Engineer: The target is an acyl-CoA thioesterase from Nocardioides, possibly just one domain of it. Enzymes of this family cleave the thioester bond that joins an acyl group to coenzyme A. The binder is a 70-residue minibinder.
Target sequence: MSASAAPAPPDRSTSTAGWWSTEIQVWWRDFDELGHMTAAAYPAAFEEGVGRFVTERWERPSPAYVTARTSIEYLSEVRRARLPITLHVRPAHIGVTSFVVDLVLSDAGGTRCSAAQTRYVAWDTDRRSSRHLTDDERARLLG
Starting binder sequence: DIDIKFLIRLIAEKIEKGFDFVTIDFEYKGKPYELFADLNNNVVEVSEDGYGYIPVILNLTKEEYLELAR

In silico complex, binder last:
Amino acid sequence: MSASAAPAPPDRSTSTAGWWSTEIQVWWRDFDELGHMTAAAYPAAFEEGVGRFVTERWERPSPAYVTARTSIEYLSEVRRARLPITLHVRPAHIGVTSFVVDLVLSDAGGTRCSAAQTRYVAWDTDRRSSRHLTDDERARLLG
Amino acid sequence: DIDIKFLIRLIAEKIEKGFDFVTIDFEYKGKPYELFADLNNNVVEVSEDGYGYIPVILNLTKEEYLELAR
């Protein structure tokens, strides 16, 4: 039997207790005429939050990685009155040249507004290609 | 469980489209899977549930994928 120790992808009921988190700045233009945060704002918030996560975990000011895939579920609207929003991040898989994180976005009232899973590939900026994660980088992502 | 030639064919299709790394969703014997491949580093990983990624050791060049997929 192929048993996985990795947790299931997040949904509306997944606890984020113990996850790394950060508040995300959103701007007036991130909201549409109806007062809802636009769908385009979510990937930007994820990229900003993951950037902080990796920067802190690797202790490196400009960590190099590229996005390979993002899956996003839009669970509840984000309205201006419910700011700030908080992004919660958990490593889901640490591979050879890539890592996968689970993402949950919550509003100020604790409502889960979005859940996502994103794969990032470690990048060598000089060669402009993927690279191996180091053992230290792998350990640091796990905390 | 999954026929290696089946995986090679999936990856070869993406090589023909010019990808250096790729995530592929596929179905095999009625079950959904996700594959991640980083061709420049000989990485192939497969997961049935999206979290339990298992390495598949192939050590093939892009040219070898294309040849074996025929």
What does the site look like?

Analyst: It is mostly strand surface, edged by loops. Target V66, A68 and V121 form a nonpolar patch. Target R69 and R119 bring positive charge, with H93 nearby. One loop, A6 to P10, is rich in proline and alanine, while T97, S98 and S130 offer polar partners. Every structure and every outcome discussed here comes from computation, not from an experiment. The starting design is the first working design, and a swap is carried forward only if it is predicted to improve on the working design.

Engineer: Round 1 is P55E, on the binder's fourth strand. What does P55 do?

Analyst: It makes no steady contact with the target. With E55, the design is expected to be a weaker binder, so P55 stays. E55 only grazes target V96. Elsewhere, binder E45 gains an H-bond to the backbone of V96, and binder Y51 loses its contact with target A8. Perhaps the new charge gains little beside a nonpolar valine.

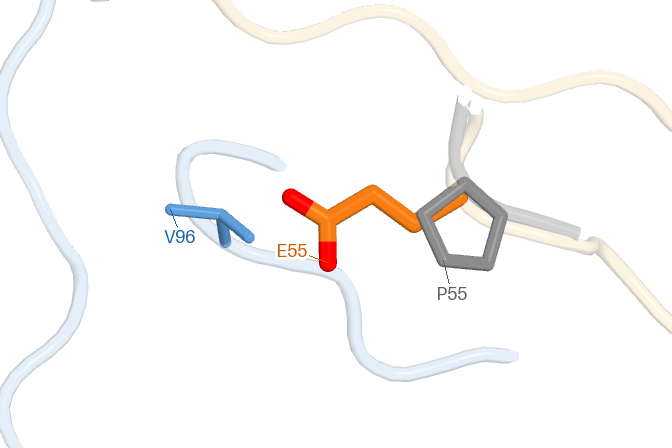
Close-up of P55E near target V96, with the old side chain in gray, the new one in orange and the target in blue. These views use one predicted model apiece and draw its polar contacts as dashes; the text follows the consensus of the predictions, so the two can differ.

Engineer: Round 2 joins D25T on the first strand with F36Y on the second. What do the old residues hold?

Analyst: D25 forms a salt bridge with target R69, and F36 lies against target S98, R119 and V121. The pair is expected to be a weaker binder, and the working design is unchanged. T25 has only marginal contact with R69, Y36 no longer reaches V121, and binder E34 loses its salt bridge with R119. Losing the negative charge at 25 may hurt, but the round can't separate the two swaps.

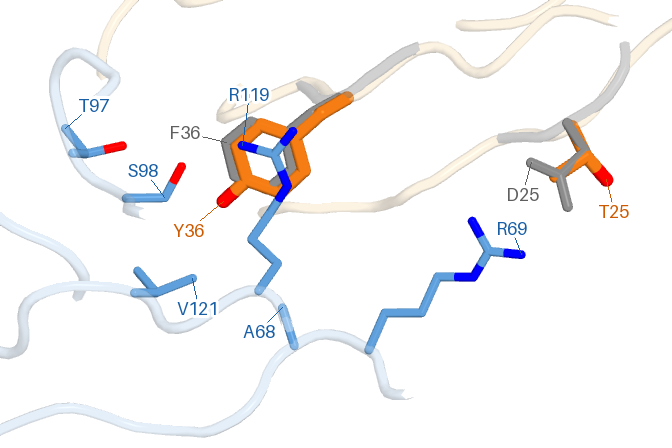
Close-up of D25T and F36Y, with target R69, S98, R119 and V121 among the residues drawn.

Engineer: Round 3 is E34T, also on the second strand. E34 looks busy.

Analyst: It is: it forms salt bridges with both target R69 and target R119. Even so, the version with T34 is expected to be a stronger binder, and it becomes the working design. T34 has no steady contact with the target, so the contacts don't explain the gain. They do show that both arginines keep an acidic partner, D25 for R69 and E45 for R119.

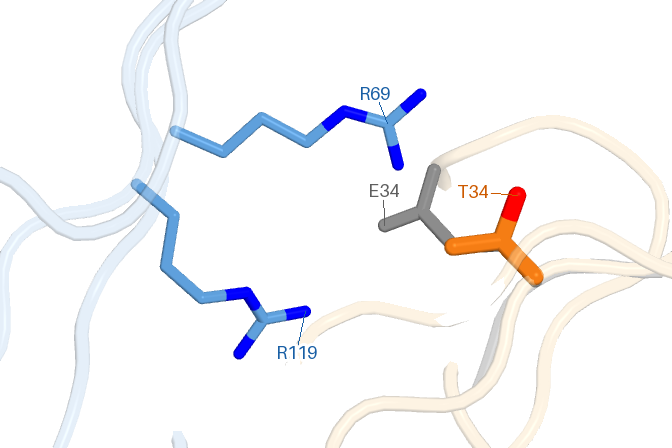
Close-up of E34T beside target R69 and R119.

Engineer: Round 4 puts a positive charge on the first strand: F21R. What is F21 touching?

Analyst: Target A68 and V121, both nonpolar. The R21 variant is expected to be a much weaker binder, so F21 stays. The model finds no placement reliable enough to read new contacts from. A likely reason is that a charged side chain suits this nonpolar patch poorly.

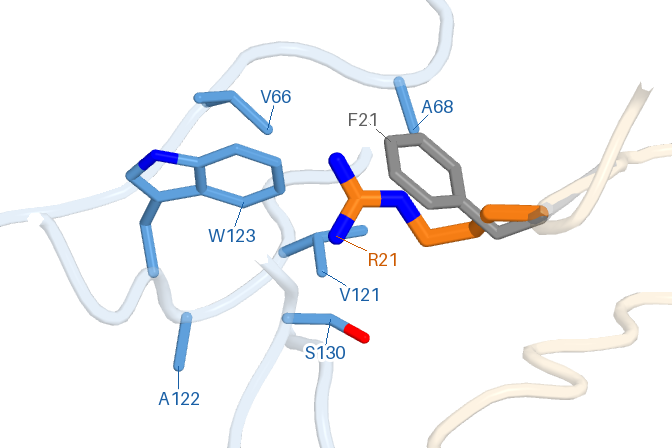
Close-up of F21R, laid onto the earlier design's pose, with target A68 and V121 among the residues drawn.

Engineer: Round 5 pairs N41Y, in a loop, with E45K on the third strand.

Analyst: N41 rests on target T97 and H132 and H-bonds to S130. E45 touches and H-bonds to target H93, and forms a salt bridge with R119. Together the swaps are expected to make a much weaker binder, and neither is kept. The predicted pose is too uncertain to interpret. K45 would set a positive charge near R119, which may repel it, though N41Y could share the blame.

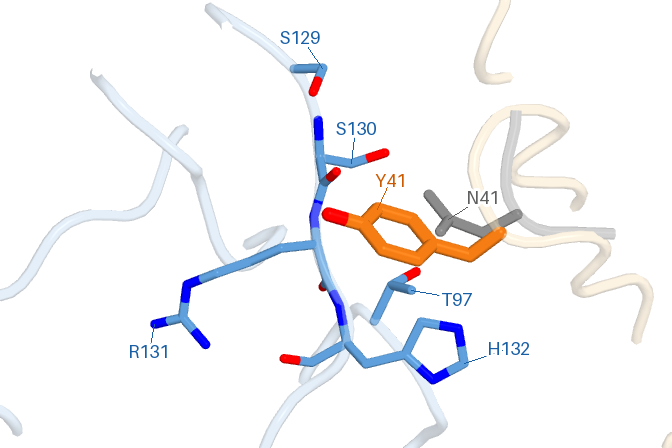
Close-up of N41Y, laid onto the earlier design's pose, with target T97, S130 and H132 among the residues drawn.

Engineer: Round 6 returns to position 25, alone this time: D25L.

Analyst: D25 still has its salt bridge with target R69. The L25 variant is expected to be a weaker binder, and D25 remains. L25 does lie against R69, so contact survives while the charge pairing is lost. That loss is the probable reason.

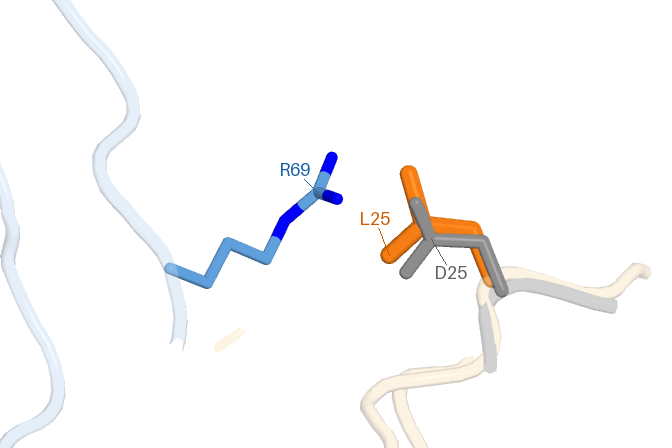
Close-up of D25L beside target R69.

Engineer: Round 7 is T23I on the first strand, along with F36Y.

Analyst: T23 sits against target R69, and F36 covers S98, R119 and V121. This pair is expected to be a weaker binder; the working design stands. I23 adds contact with target A68, but binder F21 loses its own contact there, and Y36 again misses V121. The polar hydroxyl of Y36 may fit worse near that valine, though T23I can't be cleared.

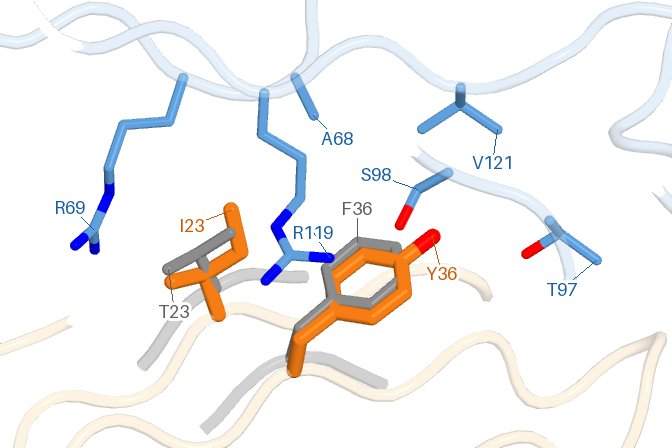
Close-up of T23I and F36Y, with target A68, R69, R119 and V121 among the residues drawn.

Engineer: Round 8 combines E45N with G50Q, the second in a loop.

Analyst: E45 has its contacts with target H93 and its salt bridge with R119, whereas G50 merely grazes target Q117. The double swap is expected to be a much weaker binder and is dropped. No trustworthy pose emerges, so the new contacts can't be read. N45 has no charge to offer R119, but this round alone doesn't say which swap matters.

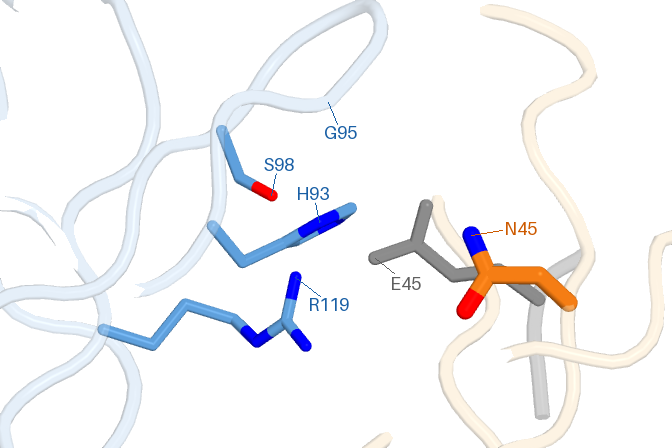
Close-up of E45N, laid onto the earlier design's pose, with target H93 and R119 among the residues drawn.

Engineer: Round 9 isolates one half of that: E45N alone, with G50 left in place.

Analyst: The old contacts are the same, H93 and R119. On its own, E45N is expected to be a much weaker binder, so E45 stays. The pose is again unreliable. This swap is damaging without any help from G50Q, and the lost negative charge opposite R119 is the natural suspect.

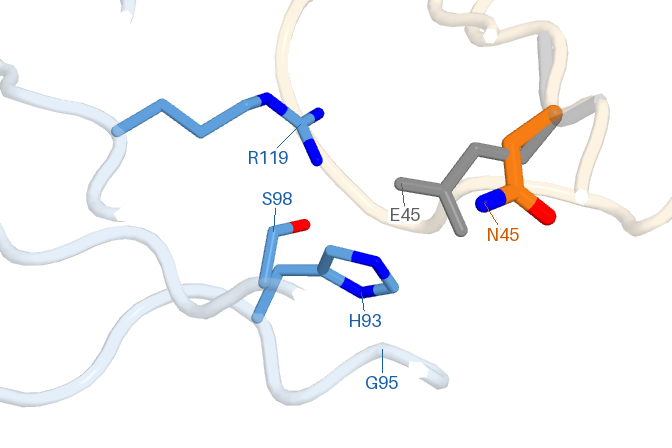
Close-up of E45N as a single swap, laid onto the earlier design's pose, with target H93 and R119 among the residues drawn.

Engineer: Round 10 is F36Y with Y53L, the latter on the fourth strand.

Analyst: F36 has its usual neighbors, S98, R119 and V121. Y53 lies against target H93 and R119 and H-bonds to R119. The pair is expected to be a much weaker binder, and both old residues remain. There is no dependable pose to examine. L53 can't supply a side-chain H-bond or an aromatic ring, which may matter, but F36Y is present too.

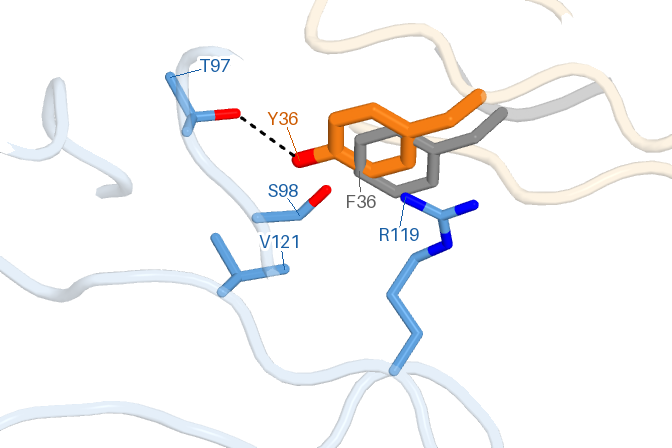
Close-up of F36Y, with target S98, R119 and V121 among the residues drawn.

Engineer: Round 11 tests position 36 by itself, with F36M.

Analyst: F36 is still lying against S98, R119 and V121. M36 alone is expected to give a much weaker binder, and F36 is retained. The model offers no firm placement. Methionine is nonpolar too, so the missing aromatic ring is the likelier cause.

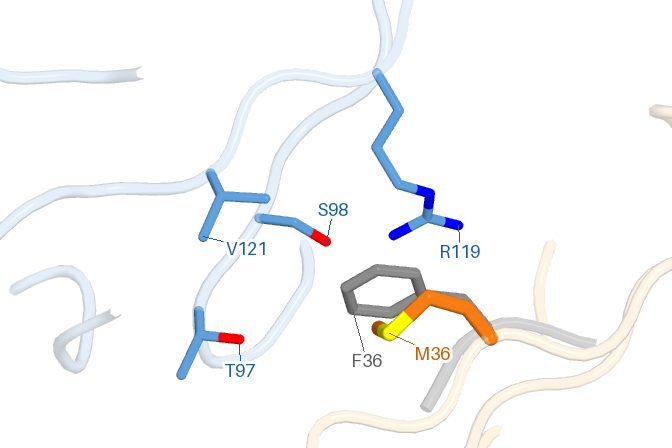
Close-up of F36M, with target S98, R119 and V121 among the residues drawn.

Engineer: Round 12 keeps F36M and adds F21I.

Analyst: F21 touches target A68 and V121, and F36 touches S98, R119 and V121. The double variant is expected to be a much weaker binder, so the working design doesn't move. This time the contacts are readable. I21 keeps only V121, and M36 shifts to V100 and R119. Three new H-bonds reach R119, from the T23 side chain and the backbones of V22 and A37, yet E45 loses its salt bridge there and its contact with H93, and Y53 loses its H-bond to R119. F36M is already harmful alone; what F21I adds is unclear.

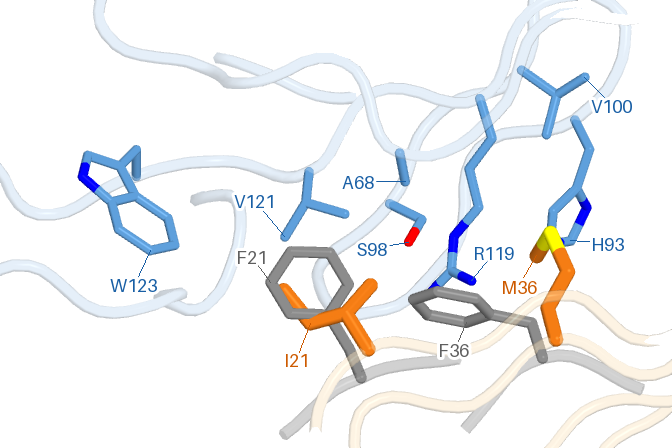
Close-up of F21I and F36M, with target A68, V100, R119 and V121 among the residues drawn.

Engineer: Round 13 is T23V with Y53W.

Analyst: T23 rests on target R69. Y53 covers H93 and R119, with an H-bond to R119. The pair is expected to be a stronger binder, and both swaps enter the working design. V23 now touches A68 as well as R69, and its backbone H-bonds to R69. W53 keeps its contact with H93 and R119 but gives up the H-bond. Added nonpolar contact at A68 may help, though the credit can't be divided.

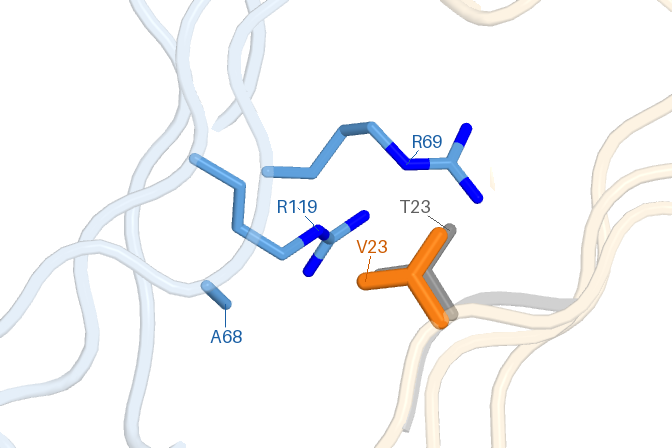
Close-up of T23V beside target A68 and R69.

Engineer: Round 14 changes two loop glycines: G50N and G52N.

Analyst: Neither does much: G50 grazes target Q117, and G52 grazes target A6. With both asparagines, the design is expected to be a stronger binder, and it becomes the working design. The backbone of N50 now H-bonds to Q117, while N52 still only grazes A6. Asparagine is less flexible than glycine, so a steadier loop is possible, but the two swaps aren't separated.

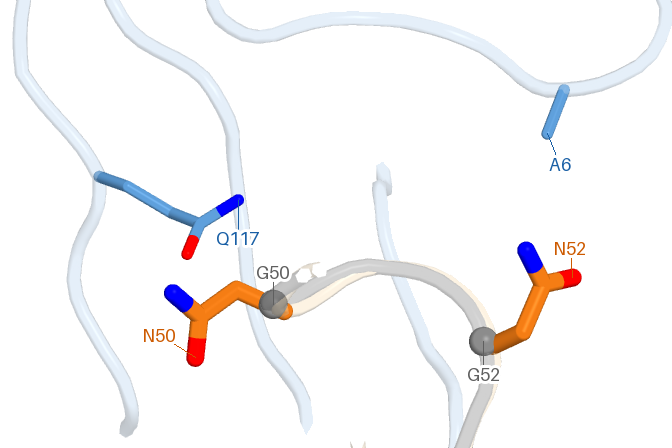
Close-up of G50N and G52N, with target Q117 and A6.

Engineer: Round 15 is F36Y with E45V.

Analyst: F36 holds S98, R119 and V121; E45 holds H93 and R119. The pair is expected to be a much weaker binder and isn't carried forward. No reliable pose is available. V45 removes the negative charge facing R119, the probable main fault given E45N, but F36Y may contribute.

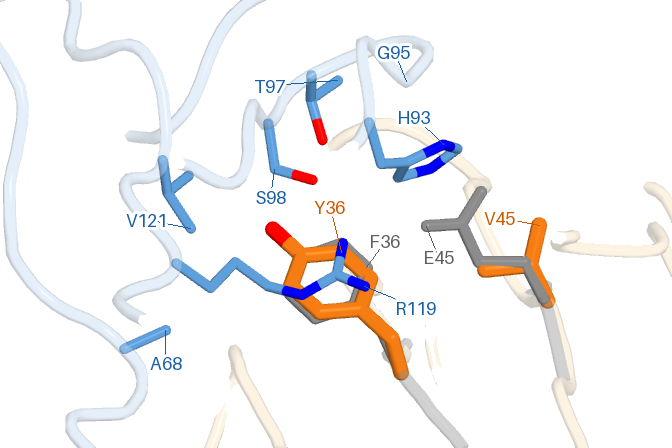
Close-up of F36Y and E45V, laid onto the earlier design's pose, with target H93, S98, R119 and V121 among the residues drawn.

Engineer: Round 16 is F21L with Y51L, the second in a loop.

Analyst: F21 spans target V66, A68 and V121. Y51 lies against P7, A8, P9, A92 and D102, with H-bonds to D102 and Q117. The pair is expected to be a weaker binder, so both aromatics stay. L21 keeps only V121, and L51 just grazes A92 and Q117; binder P32 picks up target A5. Leucine lacks the hydroxyl that lets tyrosine H-bond, a plausible loss at 51, but F21L is mixed in.

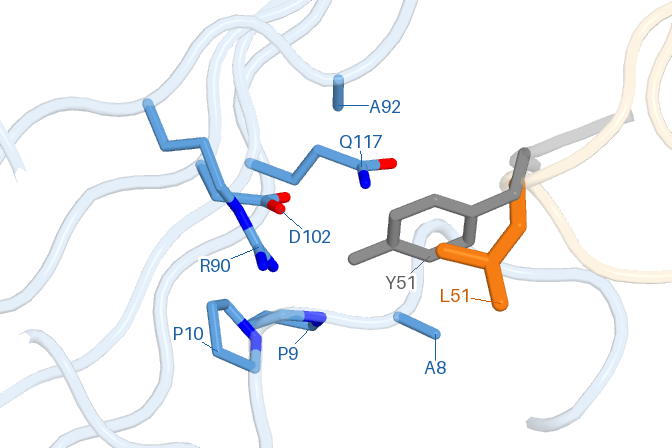
Close-up of Y51L, with target A8, P9, A92, D102 and Q117 among the residues drawn.

Engineer: So which design ends up best?

Analyst: The one from round 14, carrying T23V, E34T, G50N, G52N and Y53W. It is expected to be a much stronger binder than the starting design.
Final binder sequence: DIDIKFLIRLIAEKIEKGFDFVVIDFEYKGKPYTLFADLNNNVVEVSEDNYNWIPVILNLTKEEYLELAR

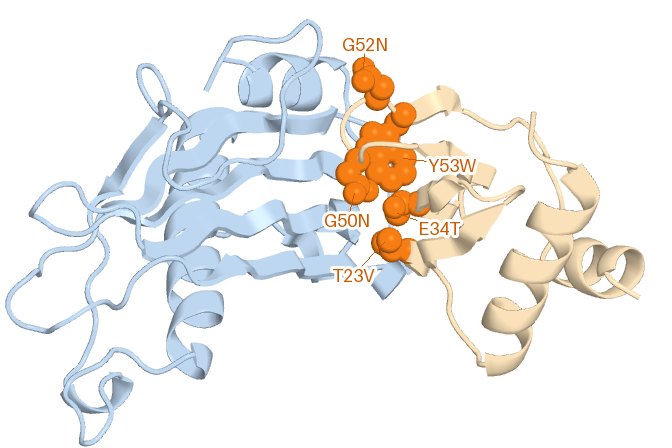
The whole final complex, with the target in pale blue, the binder in pale orange and the side chains that differ from the start as orange spheres.

Engineer: What does this target want from a binder?

Analyst: The predictions favor aromatic rings over the nonpolar patch and negative charge opposite the arginines. At 21, phenylalanine is favored: arginine alone is much worse, and isoleucine and leucine appear only in losing pairs. At 36, phenylalanine is favored over methionine, which fails alone; tyrosine loses in every pair but is never tested by itself.

D25 suits R69, since leucine alone is worse. E45 looks essential beside H93 and R119: asparagine alone is much worse, and lysine and valine fail in pairs. Yet acid isn't needed everywhere, because threonine beats glutamate at 34.

Support is softer elsewhere. Valine at 23 and tryptophan at 53 arrive together, as do the asparagines at 50 and 52. Y51 appears to want its ring and hydroxyl, but its one swap is paired. N41 reaches T97, S130 and H132, and its only swap is paired too. D38, which H-bonds to T97 and S130, and V43, which touches V96, are never varied, so their value is inferred from contacts alone.

What the predictions advise against is positive charge at 21, loss of the acid at 25 or 45, methionine at 36, and glutamate at 55.